Substitutions in a nanobody against a Spirochaetota HIT family protein

The starting design is a 121-residue nanobody (VHH) that has no reliable modelled position on its target, a HIT family protein from Spirochaetota. All structures and changes in binding described here are computed, and none has been checked by experiment.

Target sequence: METIFTKIRDGAIPSVKLHQDELCFVILDINPVNKGHALVISNEPYPTLADCPVETLAHMMDVVQRTDAKLREVLSCEATNIVINNGEASGQEVALLHIHVIPRHRGDQKHIHLTKEQYAEGEMARLGTTLEF

Starting nanobody: QVQLVESGGGLVQPGGSLRLSCAASGIDFSGYFVGWYRQAPGKQRELVARSYFGDATEYADSVKGRFTISRDNDKSTVYLQMNSLKPEDTAVYYCNISSYSDSLFNSKNSWGQGTQVTVSS

Backbone model:
């Protein structure tokens, strides 16, 4: 499957790569939430988290951890958001697994504003019974 | 609100040239991929040319060597220079802004209204 991320992986489209190995690569997002916003992207075109082998996910999370450490060291950021959007309904624009690593600074005014739902009486417990695994 | 306005379409003879322009407002143009697509009657919209950040570009095989995309980030404008036009280039041409960033983080994928290009003898 050819996507914009596979083209970036193969060097057909320019990027700023921070890392590349046998399983994944890391680039800077061109529309960063904050400067240093990175993407950890699987080499194989797995559409979402669920499609990715567990061993590959474990490796990618190690790379996420190293990316987080590098951002904190270089940018002196106080925190990070680690986000995976899995599927179009969640806002995933490219159907190839990518993990956002977003540096955060106190007072940076970067807010995710989401409306909330409420459970009816007993609904949460009933749903919990069906979701247990 | 992002708005894209195309101009420069028209009627031209085979072998002729046209230059399309697309002016963008409501967006920082430099942070996006910008491109031109076209749609002939009864056909799917297809990529014609795309400008990535830096000097990198992509062209459909059918237009390589004849069309040139360029952009002016300071003016938020993208251009398509079309030379050696052929009847099969007849289509409505659309400007597009896109990114590989996820829409949860306010990235945009936007289209203009289209401009007609007709190549006829």
């Amino acid at each position: 499957m050819e996507t914009i991320f596979t083209k970036i992986r193969d060097g057909a489209i320019p990027s700023v790569k921070l890392h590349q190995d046998e399983l994944c690569f890391v680039i800077l997002d061109i529309n960063p939430v904050n400067k240093g916003h990175a993407l950890v992207i699987s080499n194989e075109p797995y559409p979402t988290l669920a499609d990715c082998p567990v061993e590959t996910l474990a490796h990618m999370m190690d790379v996420v951890q190293r990316t987080d450490a590098k951002l904190r060291e270089v940018l002196s950021c106080e925190a990070t958001n680690i986000v995976i959007n899995n599927g179009e309904a969640s806002g995933q624009e490219v159907a190839l697994l990518h993990i956002h690593v977003i540096p955060r600074h106190r007072g940076d005014q970067k807010h995710i504003h989401l409306t909330k739902e409420q459970y009816a009486e007993g609904e949460m417990a009933r749903l919990g019974t069906t979701l247990e695994f | 609100q992002v708005q894209l306005v195309e101009s420069g379409g028209g009627l031209v003879q085979p072998g002729g040239s046209l230059r399309l322009s697309c002016a963008a407002s409501g967006i920082d143009f430099s942070g996006y991929f910008v491109g031109w697509y076209r749609q002939a009657p009864g056909k799917q919209r297809e990529l014609v040319a795309r400008s990535y950040f830096g000097d990198a570009t992509e062209y459909a095989d059918s237009v390589k060597g004849r069309f040139t995309i360029s952009r002016d980030n300071d003016k938020s404008t993208v251009y398509l220079q079309m030379n050696s036009l052929k009847p099969e280039d007849t289509a409505v041409y659309y400007c597009n802004i896109s990114s590989y960033s996820d829409s949860l983080f306010n990235s945009k994928n936007s289209w203009g209204q289209g401009t007609q290009v007709t190549v006829s003898s």

Residues are numbered sequentially along each chain rather than by an antibody scheme, and belong to the nanobody unless marked as the target's. Each round modifies the incumbent, the best design so far, and is compared with it.

Round 1 introduces Ser99Glu + Ser107Arg, and the variant is expected to be a weaker binder. Two small CDR3 side chains become long and charged. Neither design docks convincingly, so contacts cannot explain the difference.

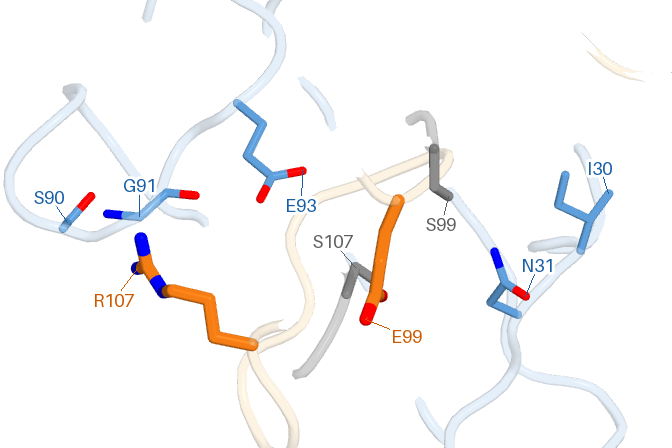
Ser99Glu + Ser107Arg near target Ile30, Asn31 and Glu93, with old side chains gray, new ones orange and target residues blue. Here and below, any dashes link polar atoms that lie close in one sampled model; only those that persist from model to model count as bonds in the text.

In round 2, Phe33Gly + Asp102Asn + Ser103Gly is also expected to give a weaker binder. CDR1 loses an aromatic ring, and CDR3 a charge and a hydroxyl. The placement stays uncertain, and the starting design is retained.

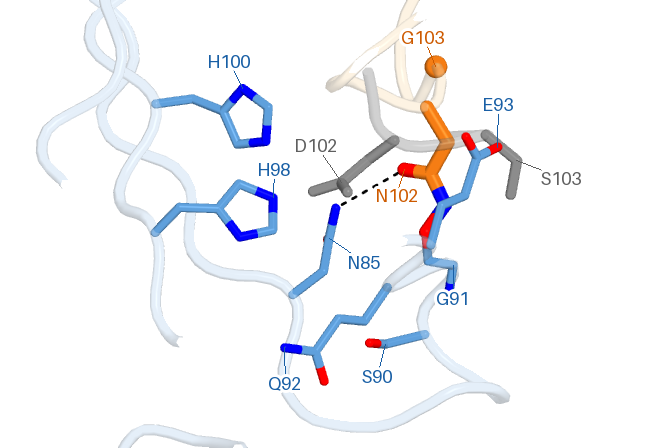
Asp102Asn + Ser103Gly with target Asn85, Gly91, His98 and His100.

Round 3, Gly31Asn + Phe53Trp + Leu104Ile, yields what is expected to be a stronger binder, and it becomes the incumbent. A defined interface appears. In CDR2, Trp53 rests against target Ile13, Pro14 and Ile30 and hydrogen-bonds to the Pro14 backbone, which a phenylalanine ring cannot do. In CDR1, Asn31 lies against target Ile30 and hydrogen-bonds to its backbone, while its own backbone bonds to the target's Asn31. Ile104 in CDR3 only grazes target Asn85, Ser90 and Gly91. The contacts point to positions 31 and 53, although neither is tested alone.

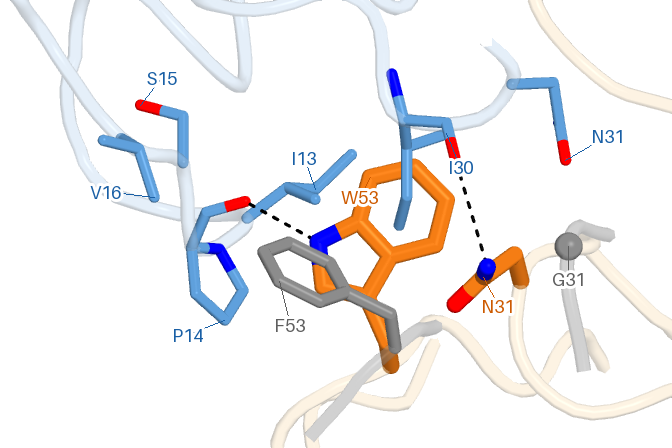
Phe53Trp + Gly31Asn with target Ile13, Pro14, Ile30 and Asn31.

With Asn31Tyr + Ile104Asn in round 4, a weaker binder is expected. The nanobody no longer settles in one place. A bulky ring may fit poorly where the small amide met target Ile30, though the polar replacement at 104 could also contribute.

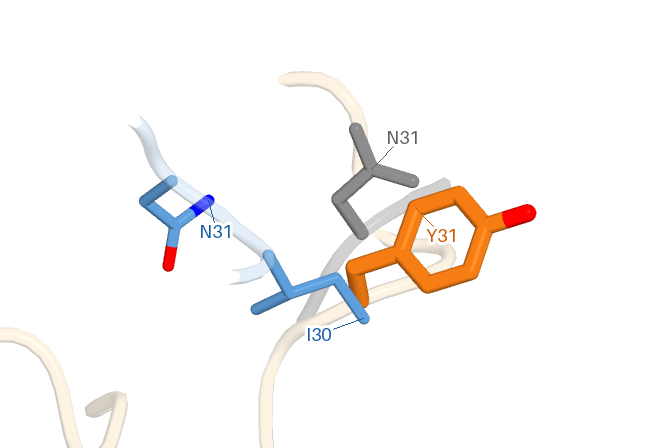
Asn31Tyr beside target Ile30 and Asn31.

Round 5 combines Asn31Ala + Tyr52Asn + Ser101Asn and is expected to produce a weaker binder. The binding mode again becomes uncertain. Besides the Asn31 amide, the variant gives up Tyr52, which hydrogen-bonds to target Lys7 and leans on Ile13, and Ser101, which hydrogen-bonds to target Asp29. Any of these losses could matter.

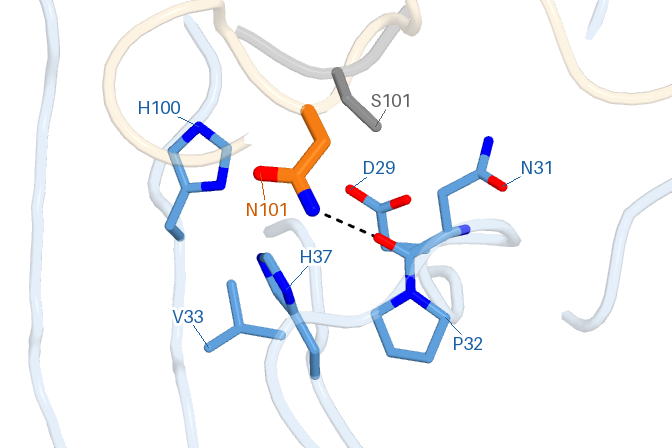
Ser101Asn near target Asp29, Asn31 and Val33.

The round 6 variant, Phe33Ile + Trp53Phe + Ile104Trp, is expected to be a weaker binder. It has no dependable pose. Phe33 had contacted target Ile4, the smaller ring at 53 cannot donate a hydrogen bond to target Pro14, and a large indole at 104 may crowd a site that isoleucine only brushed.

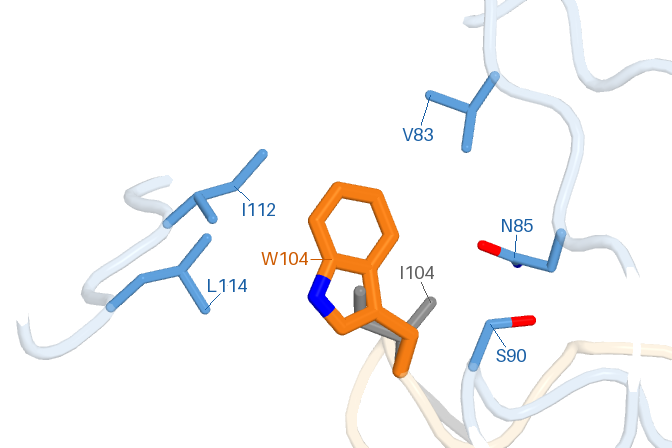
Ile104Trp near target Val83, Asn85 and Ser90.

Round 7 pairs Phe33Ile + Asn109Ser, giving a design expected to be a much stronger binder, which takes over as the incumbent. Ile33 keeps the contact with target Ile4, and Trp53 now reaches that helical residue too. Ser109 in CDR3 drops a marginal contact with target Glu93, and the Asn31 side chain loses its bond to the target Ile30 backbone. The smaller residue at 33 may let the hydrophobic surfaces fit more closely, but the two substitutions cannot be separated.

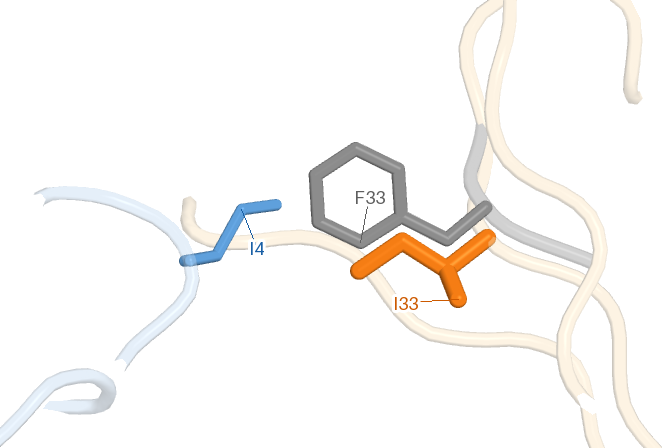
Phe33Ile beside target Ile4.

In round 8, Asp28Ile + Ser99Asp + Ser101Gly is expected to make a weaker binder. Position 28 in CDR1 has no lasting target contact either way. Asp99 gains a hydrogen bond to the target's Asn31 and Tyr52 meets target Lys7, but Gly101 gives up light contacts with target Asp29 and Asn31, and Ile104 draws away from target Asn85. Glycine may loosen CDR3 enough to outweigh the new bond.

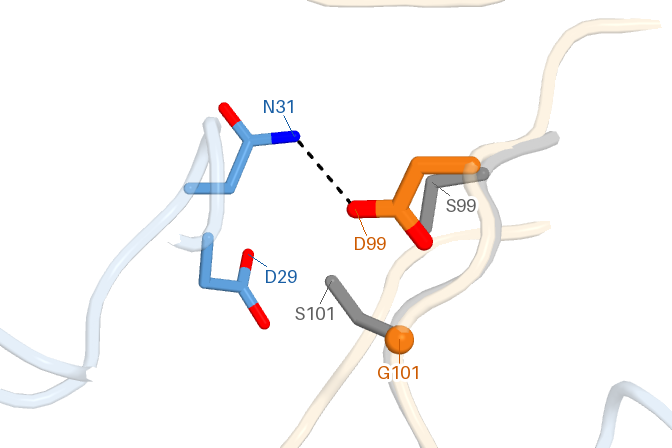
Ser99Asp + Ser101Gly with target Asp29 and Asn31.

Round 9 tests Ile33Phe + Trp53Phe + Lys108Gly, and a much weaker binder is expected. The defined pose disappears. Lys108 in CDR3 had no steady partner on the target, so the likelier cause is the pair of reversions, which disturbs the fit around target Ile4 and removes the indole's hydrogen bond.

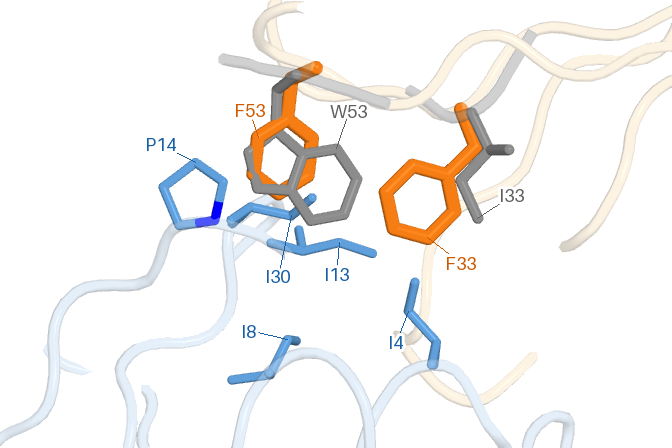
Trp53Phe + Ile33Phe with target Ile4, Ile13, Pro14 and Ile30.

Ile33Arg + Ser103His, in round 10, is likewise expected to give a much weaker binder. No reliable placement remains. Arginine brings a charge to the nonpolar contact with target Ile4, and histidine adds bulk where the Ser103 backbone bonds to that of target Gly91. Either could be disruptive.

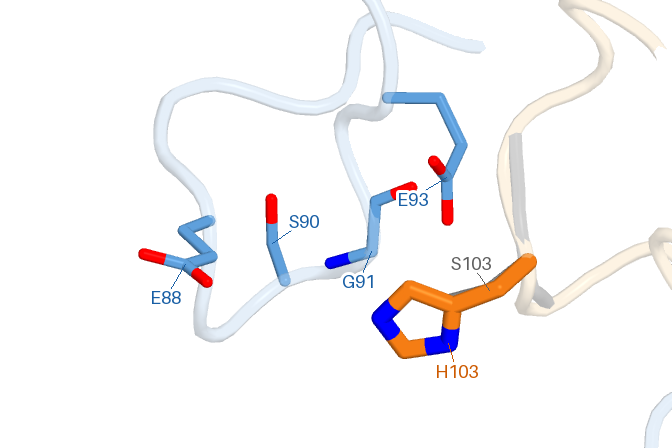
Ser103His near target Ser90, Gly91 and Glu93.

For round 11, Tyr52Pro + Tyr100Trp, the expectation is a much weaker binder. The model cannot place this variant with confidence. In the incumbent, Tyr52 covers target Ile4 and Ile13, while Tyr100 in CDR3 nestles among target Ile4, Phe5, Ile8, Asp29, Ile30 and Leu39 and hydrogen-bonds to the Ile30 backbone. Tryptophan lacks the hydroxyl and may be too wide for that site, and proline may distort CDR2.

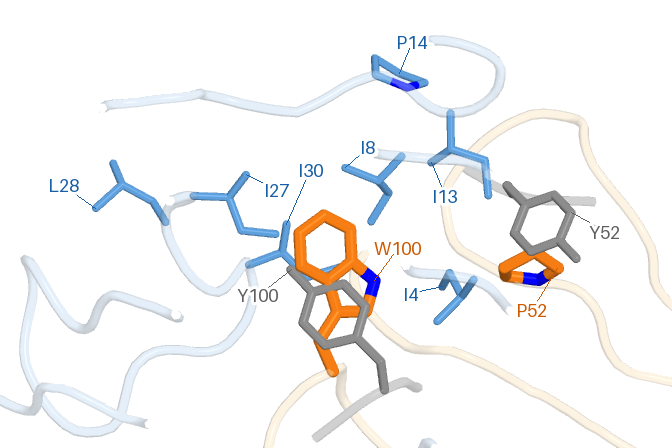
Tyr100Trp + Tyr52Pro with target Ile4, Ile8, Ile13 and Ile30.

Round 12 brings Glu58Asp + Asn106Gly + Lys108Pro; the result is expected to be a stronger binder and is carried forward. The shorter Asp58 in CDR2 preserves the salt bridge to target Lys7. Positions 106 and 108 in CDR3 stay without steady target contacts, and Ile104 loses its packing against target Asn85. These contacts do not account for the gain, which might instead reflect a better-shaped CDR3.

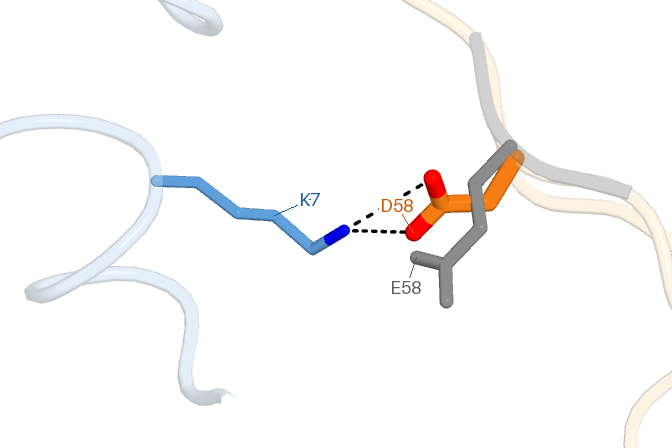
Glu58Asp beside target Lys7.

In round 13, Ala56Leu + Ser101Gly is expected to be a much weaker binder. Ala56 in CDR2 only skims target Ala12 and Ile13, whereas leucine presses against Ile13. Tyr52 gains contact with target Lys7, and Ser99 a hydrogen bond to the target's Asn31. However, Gly101 again leaves target Asp29 and Asn31, and Trp53 loses its packing against target Pro14.

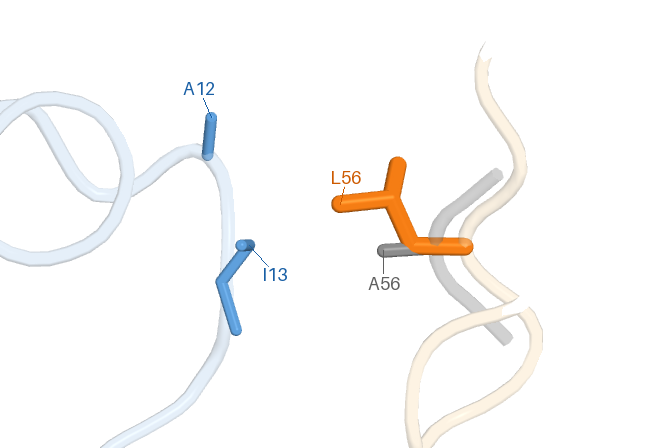
Ala56Leu beside target Ala12 and Ile13.

A much weaker binder is also expected from Ala56Asp + Phe105Thr in round 14. Asp56 forms a salt bridge with target Lys7, which Tyr52 also contacts. In CDR3, Phe105 had covered target Val33, Val83, His100 and Ile102, a largely nonpolar patch that the small, polar threonine hardly reaches. Trp53 also slips off target Pro14. The lost packing plausibly outweighs the added charge pair.

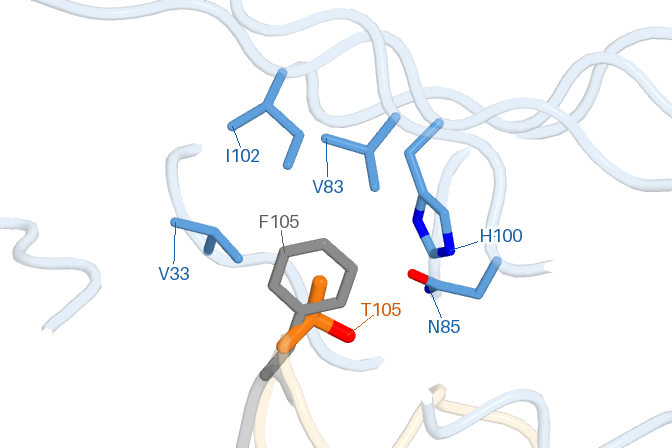
Phe105Thr with target Val33, Val83, His100 and Ile102.

Round 15, Asp28Ile + Trp53Ile + Ala56Val, is expected to give a much weaker binder. The docking becomes unreliable. Isoleucine at 53 remains hydrophobic but has neither the broad face that spanned target Ile4, Ile13, Pro14 and Ile30 nor a side-chain hydrogen-bond donor. That is the likeliest cause, since the other two positions had little or no target contact.

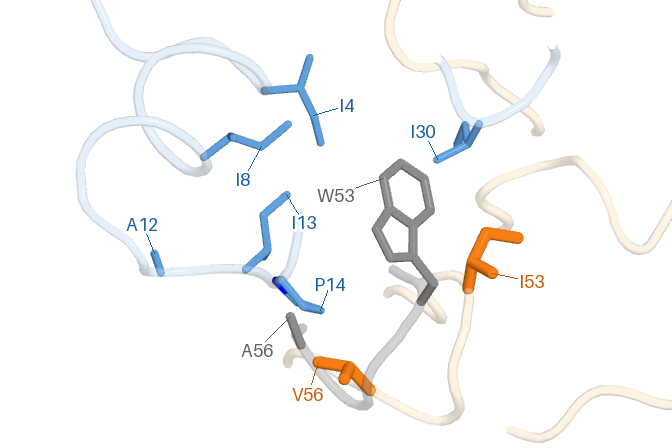
Trp53Ile + Ala56Val with target Ile4, Ala12, Ile13, Pro14 and Ile30.

In round 16, Asp28Ile + Ala56Leu is expected to bind about as well as the incumbent, which stays. Ile28 finds no steady partner. Leu56 contacts target Lys7 and Ile13, and Tyr52 also meets Lys7, but the Asp58 salt bridge is lost, so the changes may cancel. Leucine's tolerance here suggests that Ser101Gly was the main liability in round 13.

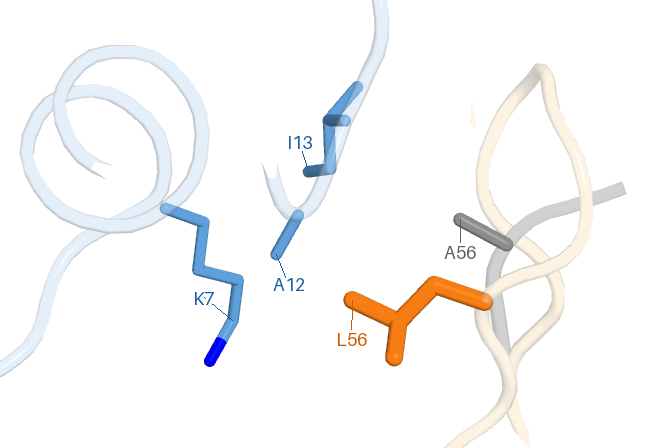
Ala56Leu with target Lys7, Ala12 and Ile13.

Round 17 applies Asn31Leu + Ala56Asn + Tyr100Ile, and the variant is expected to be a much weaker binder. Ile100 reaches only target Ile4 and Phe5, forfeiting the rest of the tyrosine's site and its hydrogen bond. Leu31 makes only slight contact with target Ile30. Asn56 gains contact with target Ile13, and new hydrogen bonds run from Asn56, Ser99 and Ser103 to target Lys7, Asn31 and Glu93, respectively, yet these apparently do not compensate.

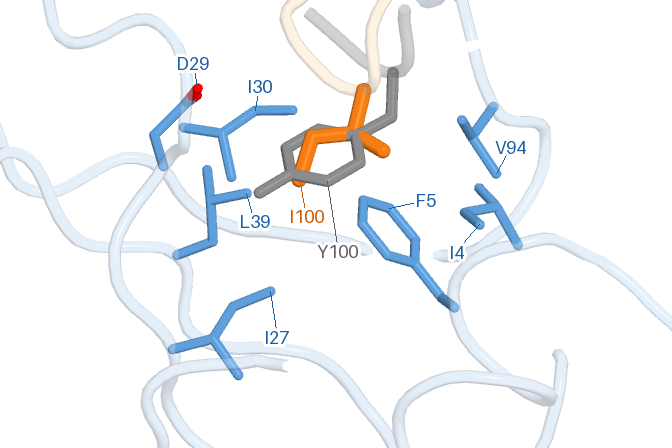
Tyr100Ile with target Ile4, Phe5, Asp29, Ile30 and Leu39.

The best design overall is the round 12 incumbent, carrying Gly31Asn + Phe33Ile + Phe53Trp + Glu58Asp + Leu104Ile + Asn106Gly + Lys108Pro + Asn109Ser. It is expected to be a much stronger binder than the starting design, although its interface is modelled with only moderate confidence.

Final nanobody: QVQLVESGGGLVQPGGSLRLSCAASGIDFSNYIVGWYRQAPGKQRELVARSYWGDATDYADSVKGRFTISRDNDKSTVYLQMNSLKPEDTAVYYCNISSYSDSIFGSPSSWGQGTQVTVSS

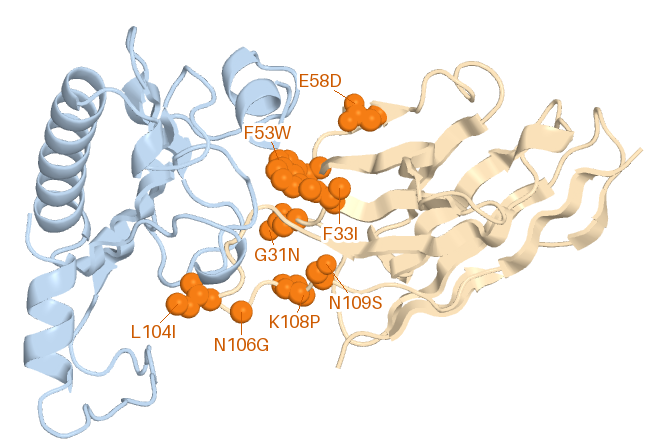
The whole final complex, with the target pale blue, the nanobody pale orange and side chains that differ from the start as orange spheres.

The predictions favor a binder that covers two largely hydrophobic areas of this target. The first, around target Ile4, Phe5, Ile8, Ile13, Pro14 and Ile30, suits a compact aliphatic residue at 33, tyrosine at 52, and the aromatic hydrogen-bond donors Trp53 and Tyr100, which bond to exposed target backbone. The second, around target Val33, Val83 and Ile102, suits an aromatic ring at 105.

Polar residues complete the modelled interface. Asn31 and Tyr32 meet target Ile30 and Asn31, an acid at 58 pairs with target Lys7, and the small Ser103 bonds to the target Gly91 backbone. Asp102 hydrogen-bonds to target Asn85, His98 and His100 and to the Glu93 backbone.

Because substitutions were always made in combination, these preferences are inferences. The predictions argue against replacing Asn31, Tyr52, Trp53, Tyr100 or Phe105, and against a charge at 33, glycine at 101 or bulk at 103. They also disfavor trading established hydrophobic packing for extra hydrogen bonds or salt bridges.